# Designing a nanobody against a CARD domain-containing protein

The target is a CARD domain-containing protein from Hyloidea: MGNKARGELKGFRLQLVERCSEPLIKGLIDELIDEKILSDAEMETIIQGNALRADKCRLLIDIVIGKGDKSCNKLLQKIREKDPALSEDLGITDNPKNNNNSTLDLIGSSEPQSFFMA

The starting nanobody, numbered sequentially along its chain, is: QVQLVESGGGLVQAGGSLRLACIASGRTSGVKVMAWFRQAPGKEREFVAAIVLETDGEYYGESVKGRFTISRDNAKNTVYLQMNRLKPEDTAVYFCAAASDIVRITRSADAYTFWGQGTQVTVSS

The two are predicted to dock like this:
């Protein structure tokens, strides 16, 4: 079992804590319960044990990190599915297909002609 | 298997500061959370602060948020509690605790397997 997703989630932790909305946090919890990664008791701890949105997000991420790389990968996947705009902003991508827009933009397309060469 | 030893308690005037330390020894590789609890006479044990060792995630009880800071020194297996702007209501025995899992009740004493013997903090007015 690798640590790739766990390392990635640790790297995104600060920005996720700052930017995850309350609806996103609750939606992610619902998905992870459905996947049997979180228990109802863990959901109650996250939601009811923490009044602030940021603390809820911190604890969600920390619990998932403690459950291992597969759980971290699933959380990253669900973030991409539920909030694609946030995922794009933070660089949370489903490599190996992450490349086409960033590389092509550097290559200098005719719009704005400056860089579809990279 | 894990031994926790607190130090740094004592008598301090209201408005003052103290820094508690908790040194962990033994089989510490499985410890994932370290926390501080406190117990005043005649009261139940109260959650003060916790730190998740993998992420350095910090969690605070409402009565101490903004005044206390939990931190750690990986090189010395030590967790600290910096207590600022102390009030007489902070008077208690402070216990270091540790857990091998981030459980659903990290703010509950029942989640923690290993405990220190406690150090007295007395805040006089």
């Amino acid at each position: 079992m690798g640590n790739k997703a766990r390392g990635e989630l640790k790297g995104f932790r600060l920005q996720l804590v700052e930017r995850c909305s309350e609806p996103l946090i609750k939606g992610l919890i619902d998905e992870l319960i459905d996947e049997k990664i979180l228990s109802d008791a863990e959901m109650e701890t996250i939601i009811q044990g923490n009044a602030l949105r940021a603390d809820k997000c911190r604890l969600l991420i920390d619990i998932v990190i403690g459950k291992g790389d597969k759980s971290c990968n699933k959380l990253l996947q669900k973030i991409r599915e539920k909030d694609p705009a946030l995922s794009e902003d933070l660089g949370i991508t489903d490599n190996p297909k992450n490349n086409n827009n960033s590389t092509l933009d550097l290559i200098g397309s005719s719009e704005p002609q400056s860089f579809f060469m990279a | 298997q894990v031994q926790l030893v607190e130090s740094g308690g004592g008598l301090v005037q209201a408005g003052g500061s103290l820094r508690l330390a908790c040194i962990a020894s033994g089989r510490t590789s499985g410890v994932k959370v370290m926390a501080w609890f406190r117990q005043a006479p005649g009261k139940e044990r109260e959650f003060v602060a916790a730190i998740v060792l993998e992420t350095d995630g910090e969690y605070y009880g409402e009565s101490v948020k903004g005044r206390f800071t939990i931190s750690r020194d990986n090189a010395k297996n030590t967790v600290y509690l910096q207590m600022n702007r102390l009030k007489p209501e902070d008077t208690a025995v402070y216990f270091c605790a540790a857990a091998s899992d981030i459980v659903r009740i990290t703010r509950s004493a029942d989640a923690y397997t290993f405990w220190g013997q406690g150090t007295q903090v007395t805040v006089s007015s």

All structures and outcomes here are computed predictions, and none has been checked by experiment.

## Round 1

Q: What happens with K32Y/A109L, which puts an aromatic ring in the binder's CDR1 and a larger aliphatic side chain in its CDR3?

A: The variant ranks worse than the starting design, which remains the incumbent. Originally, binder K32 only grazes target G66, and binder A109 has no lasting contact with the target. The variant cannot be placed on the target reliably, so there are no new contacts to interpret, and neither mutation can be singled out as the cause.

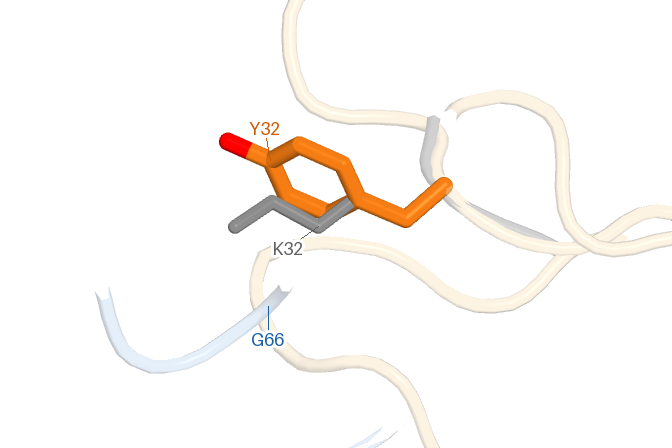
K32Y near target G66, with the variant laid onto the earlier design's pose; in the close-ups, the old side chain is gray, the new one orange and the target's residues blue. The close-ups each come from a single predicted structure, whose polar contacts are dashed; the text goes by what most predictions agree on, which may be fewer bonds.

## Round 2

Q: How does the binder fare with T106I/Y112N, both in CDR3?

A: It ranks far better and becomes the incumbent. Binder T106 had no consistent partner, whereas I106 rests against target T45 and L59. Binder position 112 stays clear of the target with either residue.

The pose also shifts. Binder V103 now meets target T45 and I63, and binder I102 moves from target I63 to L59, while binder Y59 and R107 lose hydrogen bonds to the backbone of target L59 and G49, respectively. Trading threonine's hydroxyl for more hydrocarbon plausibly suits this largely nonpolar patch, though this round alone cannot divide the credit between the mutations.

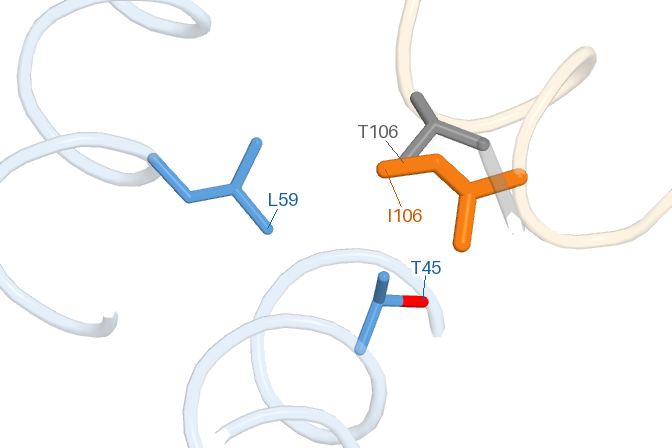
T106I with target T45 and L59.

## Round 3

Q: R104A removes a long, positively charged side chain from CDR3. What is the effect?

A: The predicted effect is neutral, and the incumbent keeps R104. In the starting design, this arginine touched target A41, E42 and T45, but in the incumbent it no longer engages the target consistently, and neither does alanine. Although the pose shifts, there seems to be little here to lose.

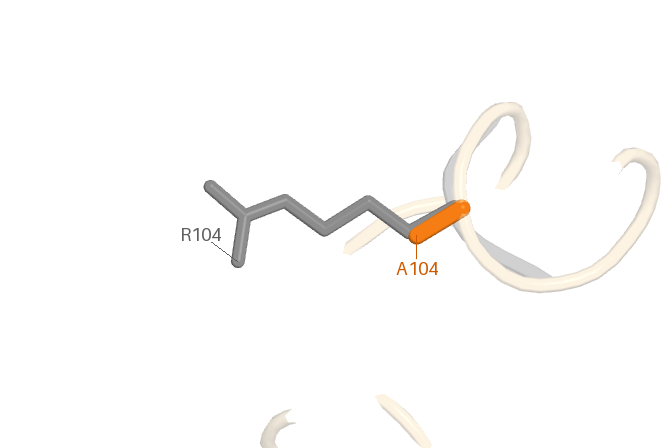
R104A, with no target residue close enough to be drawn.

## Round 4

Q: What comes of Y59R/I102D, which introduces a positive charge in CDR2 and a negative one in CDR3?

A: The pair is predicted to weaken binding greatly and is discarded. In the incumbent, binder Y59 hydrogen-bonds to target D62 and the backbone of target R58, and both it and binder I102 lie against target L59. The variant yields no trustworthy pose. Charged groups probably make poor replacements around an exposed leucine, but either mutation, or both, could be responsible.

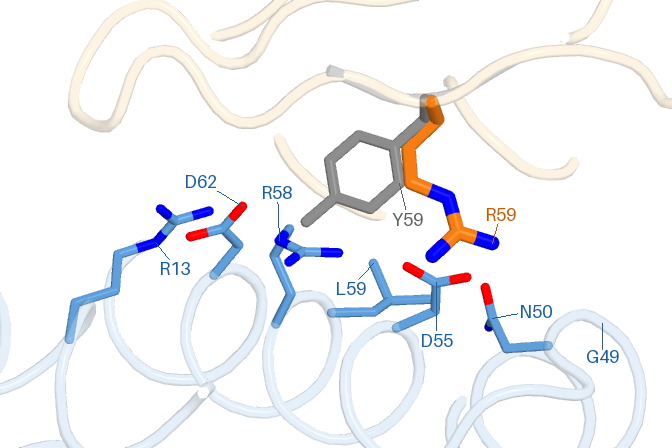
Y59R, with the variant laid onto the earlier design's pose, among target residues including R58, L59 and D62.

## Round 5

Q: And S108G, which strips a small side chain from CDR3?

A: This variant ranks better and takes over as the incumbent. Neither serine nor glycine at binder position 108 holds a contact with the target, so the contacts do not explain the gain. Glycine allows backbone angles that other residues resist, and it may help the loop settle, but that is conjecture.

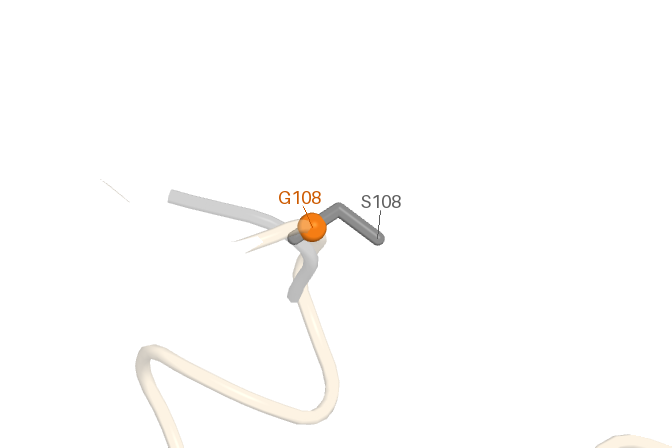
S108G, with the old binder laid onto the new pose and no target residue close enough to be drawn.

## Round 6

Q: Next door in CDR3, how does R107S turn out?

A: It is predicted to diminish binding, so R107 stays. The binder's arginine forms a salt bridge with target E44, lies along A41 while hydrogen-bonding to its backbone, and also hydrogen-bonds to T45. Serine retains only the bond to T45, presumably because it lacks the reach and charge for the rest. New contacts from binder N74 and V79 to target F115 do not make up the difference.

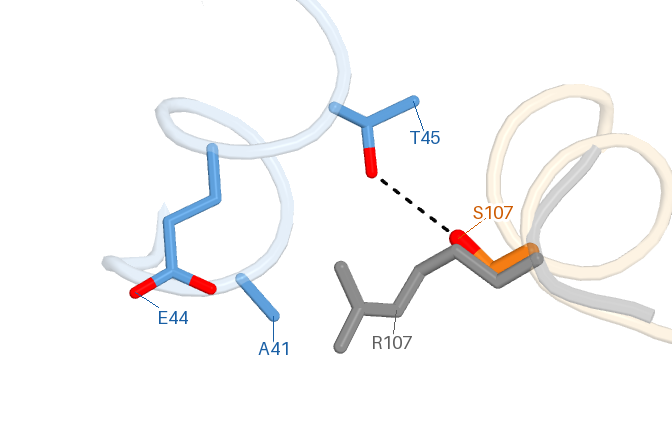
R107S with target A41, E44 and T45.

## Round 7

Q: I106T restores the binder's original threonine while keeping N112 and G108. Where does that rank?

A: It ranks far worse, and the incumbent stands. Isoleucine sits against target T45 and L59, but threonine merely brushes T45. Elsewhere, binder M34 loses touch with target F116. Because this reversal isolates position 106, it suggests that T106I supplied much of the gain in round 2, probably by covering nonpolar surface.

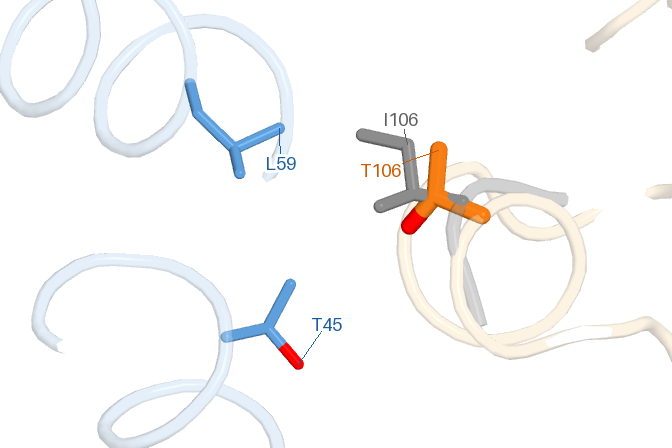
I106T with target T45 and L59.

## Round 8

Q: What about I106L, the same atoms with the branch moved outward?

A: Predicted binding is essentially unchanged, and I106 is retained. Leucine reaches target T45 and L59 just as isoleucine does. This binder position appears to need a hydrophobic side chain of about this length, with some freedom in its shape.

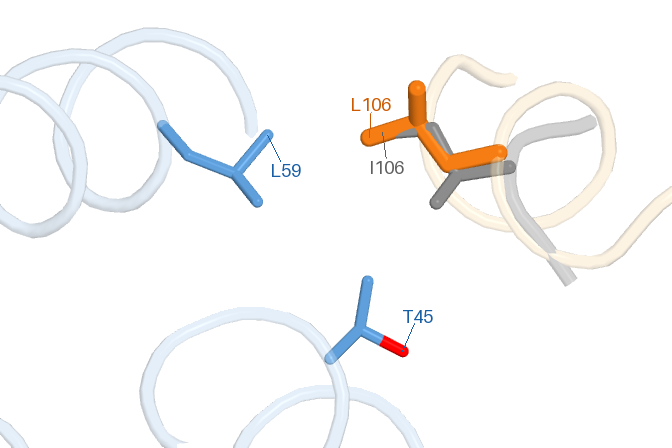
I106L with target T45 and L59.

## Round 9

Q: K32Y now comes alone, on the present incumbent. What does it do?

A: It is predicted to boost binding, and the variant becomes the incumbent. Binder K32 hydrogen-bonded to the backbone of target G66. Tyrosine keeps that link, bonds to the backbone of target D62 as well, and lays its ring against I65 and G66. Glycine leaves room on a helix surface, which a flat ring may fill well.

Elsewhere, binder V52 gains contact with target D62 and binder I102 with target I63. Binder E54 exchanges its salt bridge to target K10 for a backbone hydrogen bond, and binder R107 loses its salt bridge to target E44. The contrast with round 1 could reflect A109L or the different background.

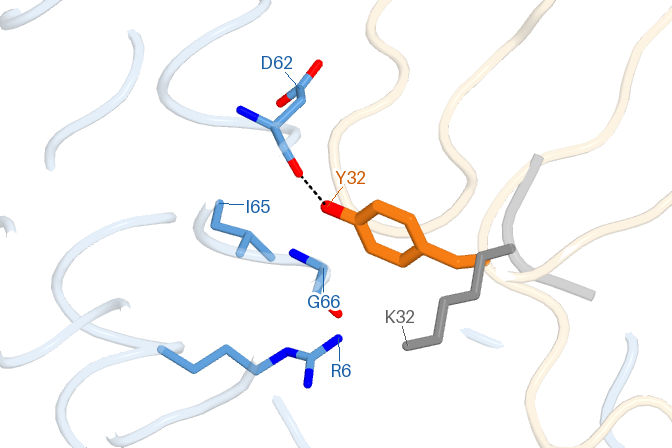
K32Y with target R6, D62, I65 and G66.

## Round 10

Q: How does proline fare in CDR3, as I106P?

A: The predicted effect is strongly negative, so isoleucine stays. In this incumbent, binder I106 leans on target L59, while proline makes no persistent contact. Binder V103 also loses target I63, and binder Y32 loses target I65. Salt bridges from binder E54 and K65 to target K10 and D55, respectively, do not compensate. Proline is nonpolar, but its compact ring probably lacks the reach and may distort the loop.

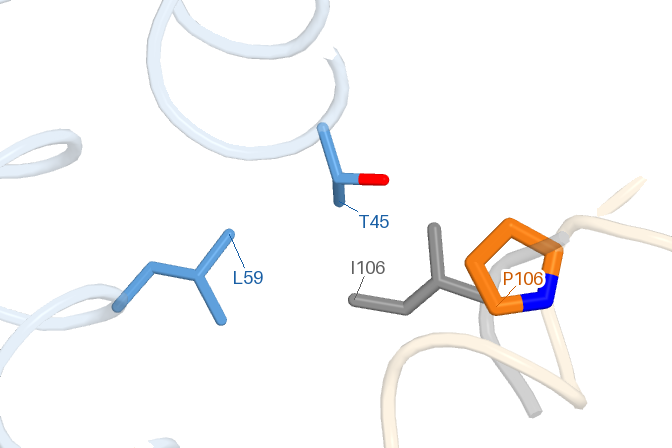
I106P with target T45 and L59.

## Round 11

Q: T55S/D101E removes a methyl group in CDR2 and lengthens an acid in CDR3. What follows?

A: Together they rank far worse and are not kept. Binder S55 preserves threonine's hydrogen bond to target D62 and its contact with target R13, but no longer fits snugly against D62. At binder position 101, either acid sits near the like-charged target E42. Binder E54 regains its salt bridge to target K10 but loses packing there. Looser packing or stronger repulsion could explain the drop, and the pair cannot tell us which.

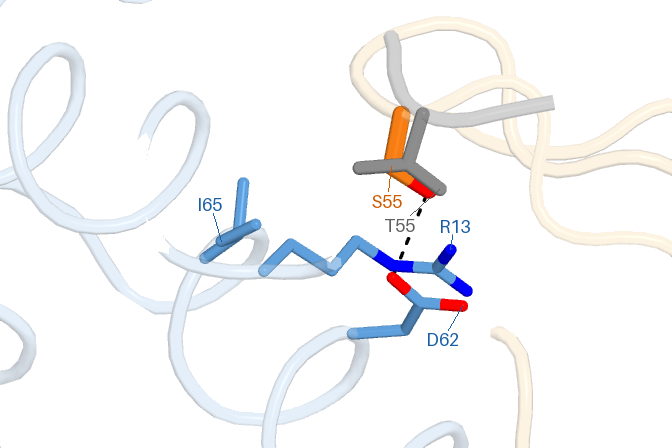
T55S with target R13, D62 and I65.

## Round 12

Q: What is the result of T28N/Y32L, both in CDR1?

A: The combination is predicted to weaken binding, leaving the incumbent in place. Binder N28 keeps threonine's hydrogen bond to the backbone of target F115 and adds contact with F115 and A118. Binder V2, V31 and R72 also pick up target F115 or F116. Binder L32, however, only skims target G66, giving up tyrosine's hydrogen bonds and its contact with I65. That loss is the likelier cause, although the mutations are not separated here.

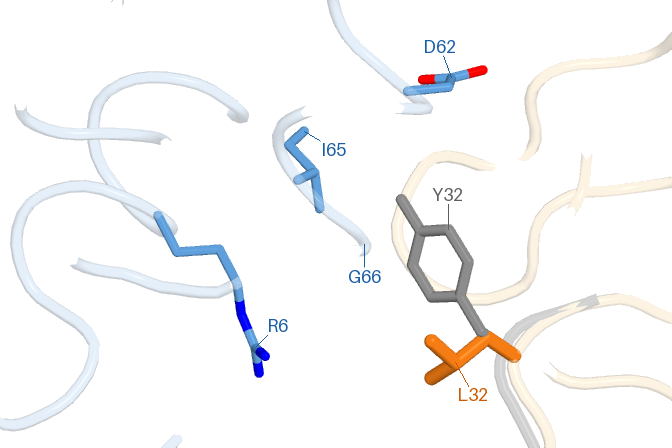
Y32L with target R6, D62, I65 and G66.

## Round 13

Q: V103I adds a single carbon to a CDR3 side chain. How does it rank?

A: Far worse, so valine stays. Binder V103 nestles among target E42, T45 and I63, and isoleucine keeps these partners while also reaching L59. The contacts do not account for the decline. The space may be too tight for the larger residue; in any case, touching more of the target does not guarantee a better design.

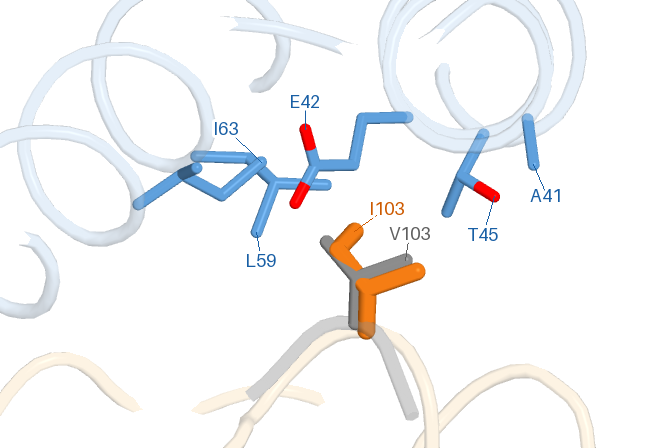
V103I with target A41, E42, T45, L59 and I63.

## Round 14

Q: What does Y32V, a short branched side chain in CDR1, do on its own?

A: It is predicted to diminish binding sharply and is set aside. Valine holds none of tyrosine's contacts with target D62, I65 and G66. Binder V52 also loses target D62, and binder E54 reverts from a backbone hydrogen bond to a salt bridge with target K10. Together with the lysine and leucine results, this suggests that position 32 benefits from length, a ring and a polar tip.

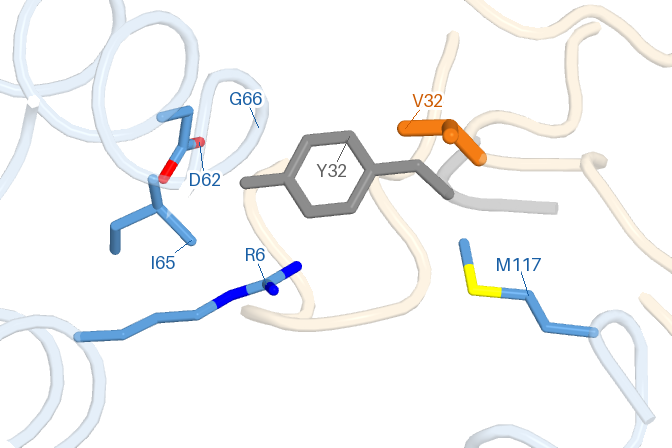
Y32V with target residues including D62, I65 and G66.

## Round 15

Q: What happens when E54G removes an acidic side chain from CDR2?

A: The predicted effect is negative, and E54 is kept. The binder's glutamate forms a salt bridge with target R6, makes a backbone hydrogen bond with K10, and lies against R6, K10 and I65. Glycine has only glancing contact with K10. This basic corner of the target seems to favor an acid long enough to provide packing as well as charge.

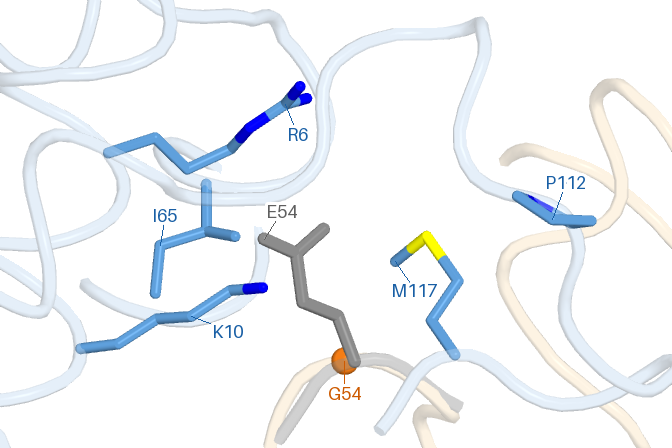
E54G with target residues including R6, K10 and I65.

## What this target wants

The best design is the incumbent from round 9, carrying K32Y/T106I/S108G/Y112N: QVQLVESGGGLVQAGGSLRLACIASGRTSGVYVMAWFRQAPGKEREFVAAIVLETDGEYYGESVKGRFTISRDNAKNTVYLQMNRLKPEDTAVYFCAAASDIVRIIRGADANTFWGQGTQVTVSS

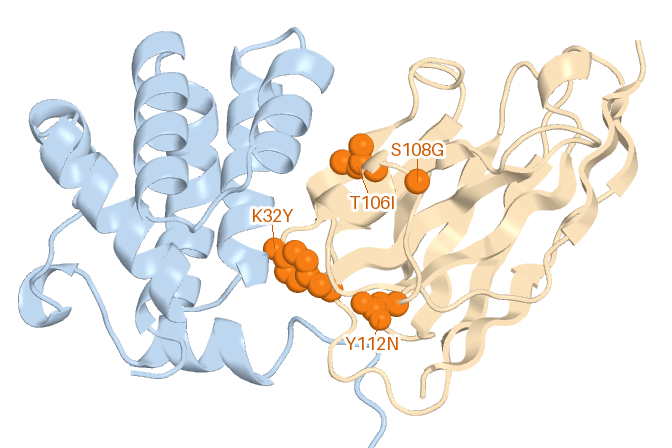
The final complex, with the target in pale blue, the binder in pale orange and the side chains that differ from the start as orange spheres.

This design ranks far better than the start, and its interface is predicted with confidence. At the target's helical patch of T45, L59 and I63, the predictions favor nonpolar CDR3 residues of the appropriate size: I102, V103, and isoleucine or leucine at 106. Around target D62, they favor side chains that both pack and hydrogen-bond, namely binder Y32 and, on evidence from paired mutations only, T55 and Y59. They also prefer binder E54 facing target R6 and K10, R107 near target T45, and glycine at 108.

The predictions argue against threonine or proline at binder position 106, isoleucine at 103, valine at 32, and truncating E54 or R107. Replacing both Y59 and I102 with charged residues is also disfavored. Extra contacts with the target's F115 and F116 loop do not rescue variants that give up their hold on the helices.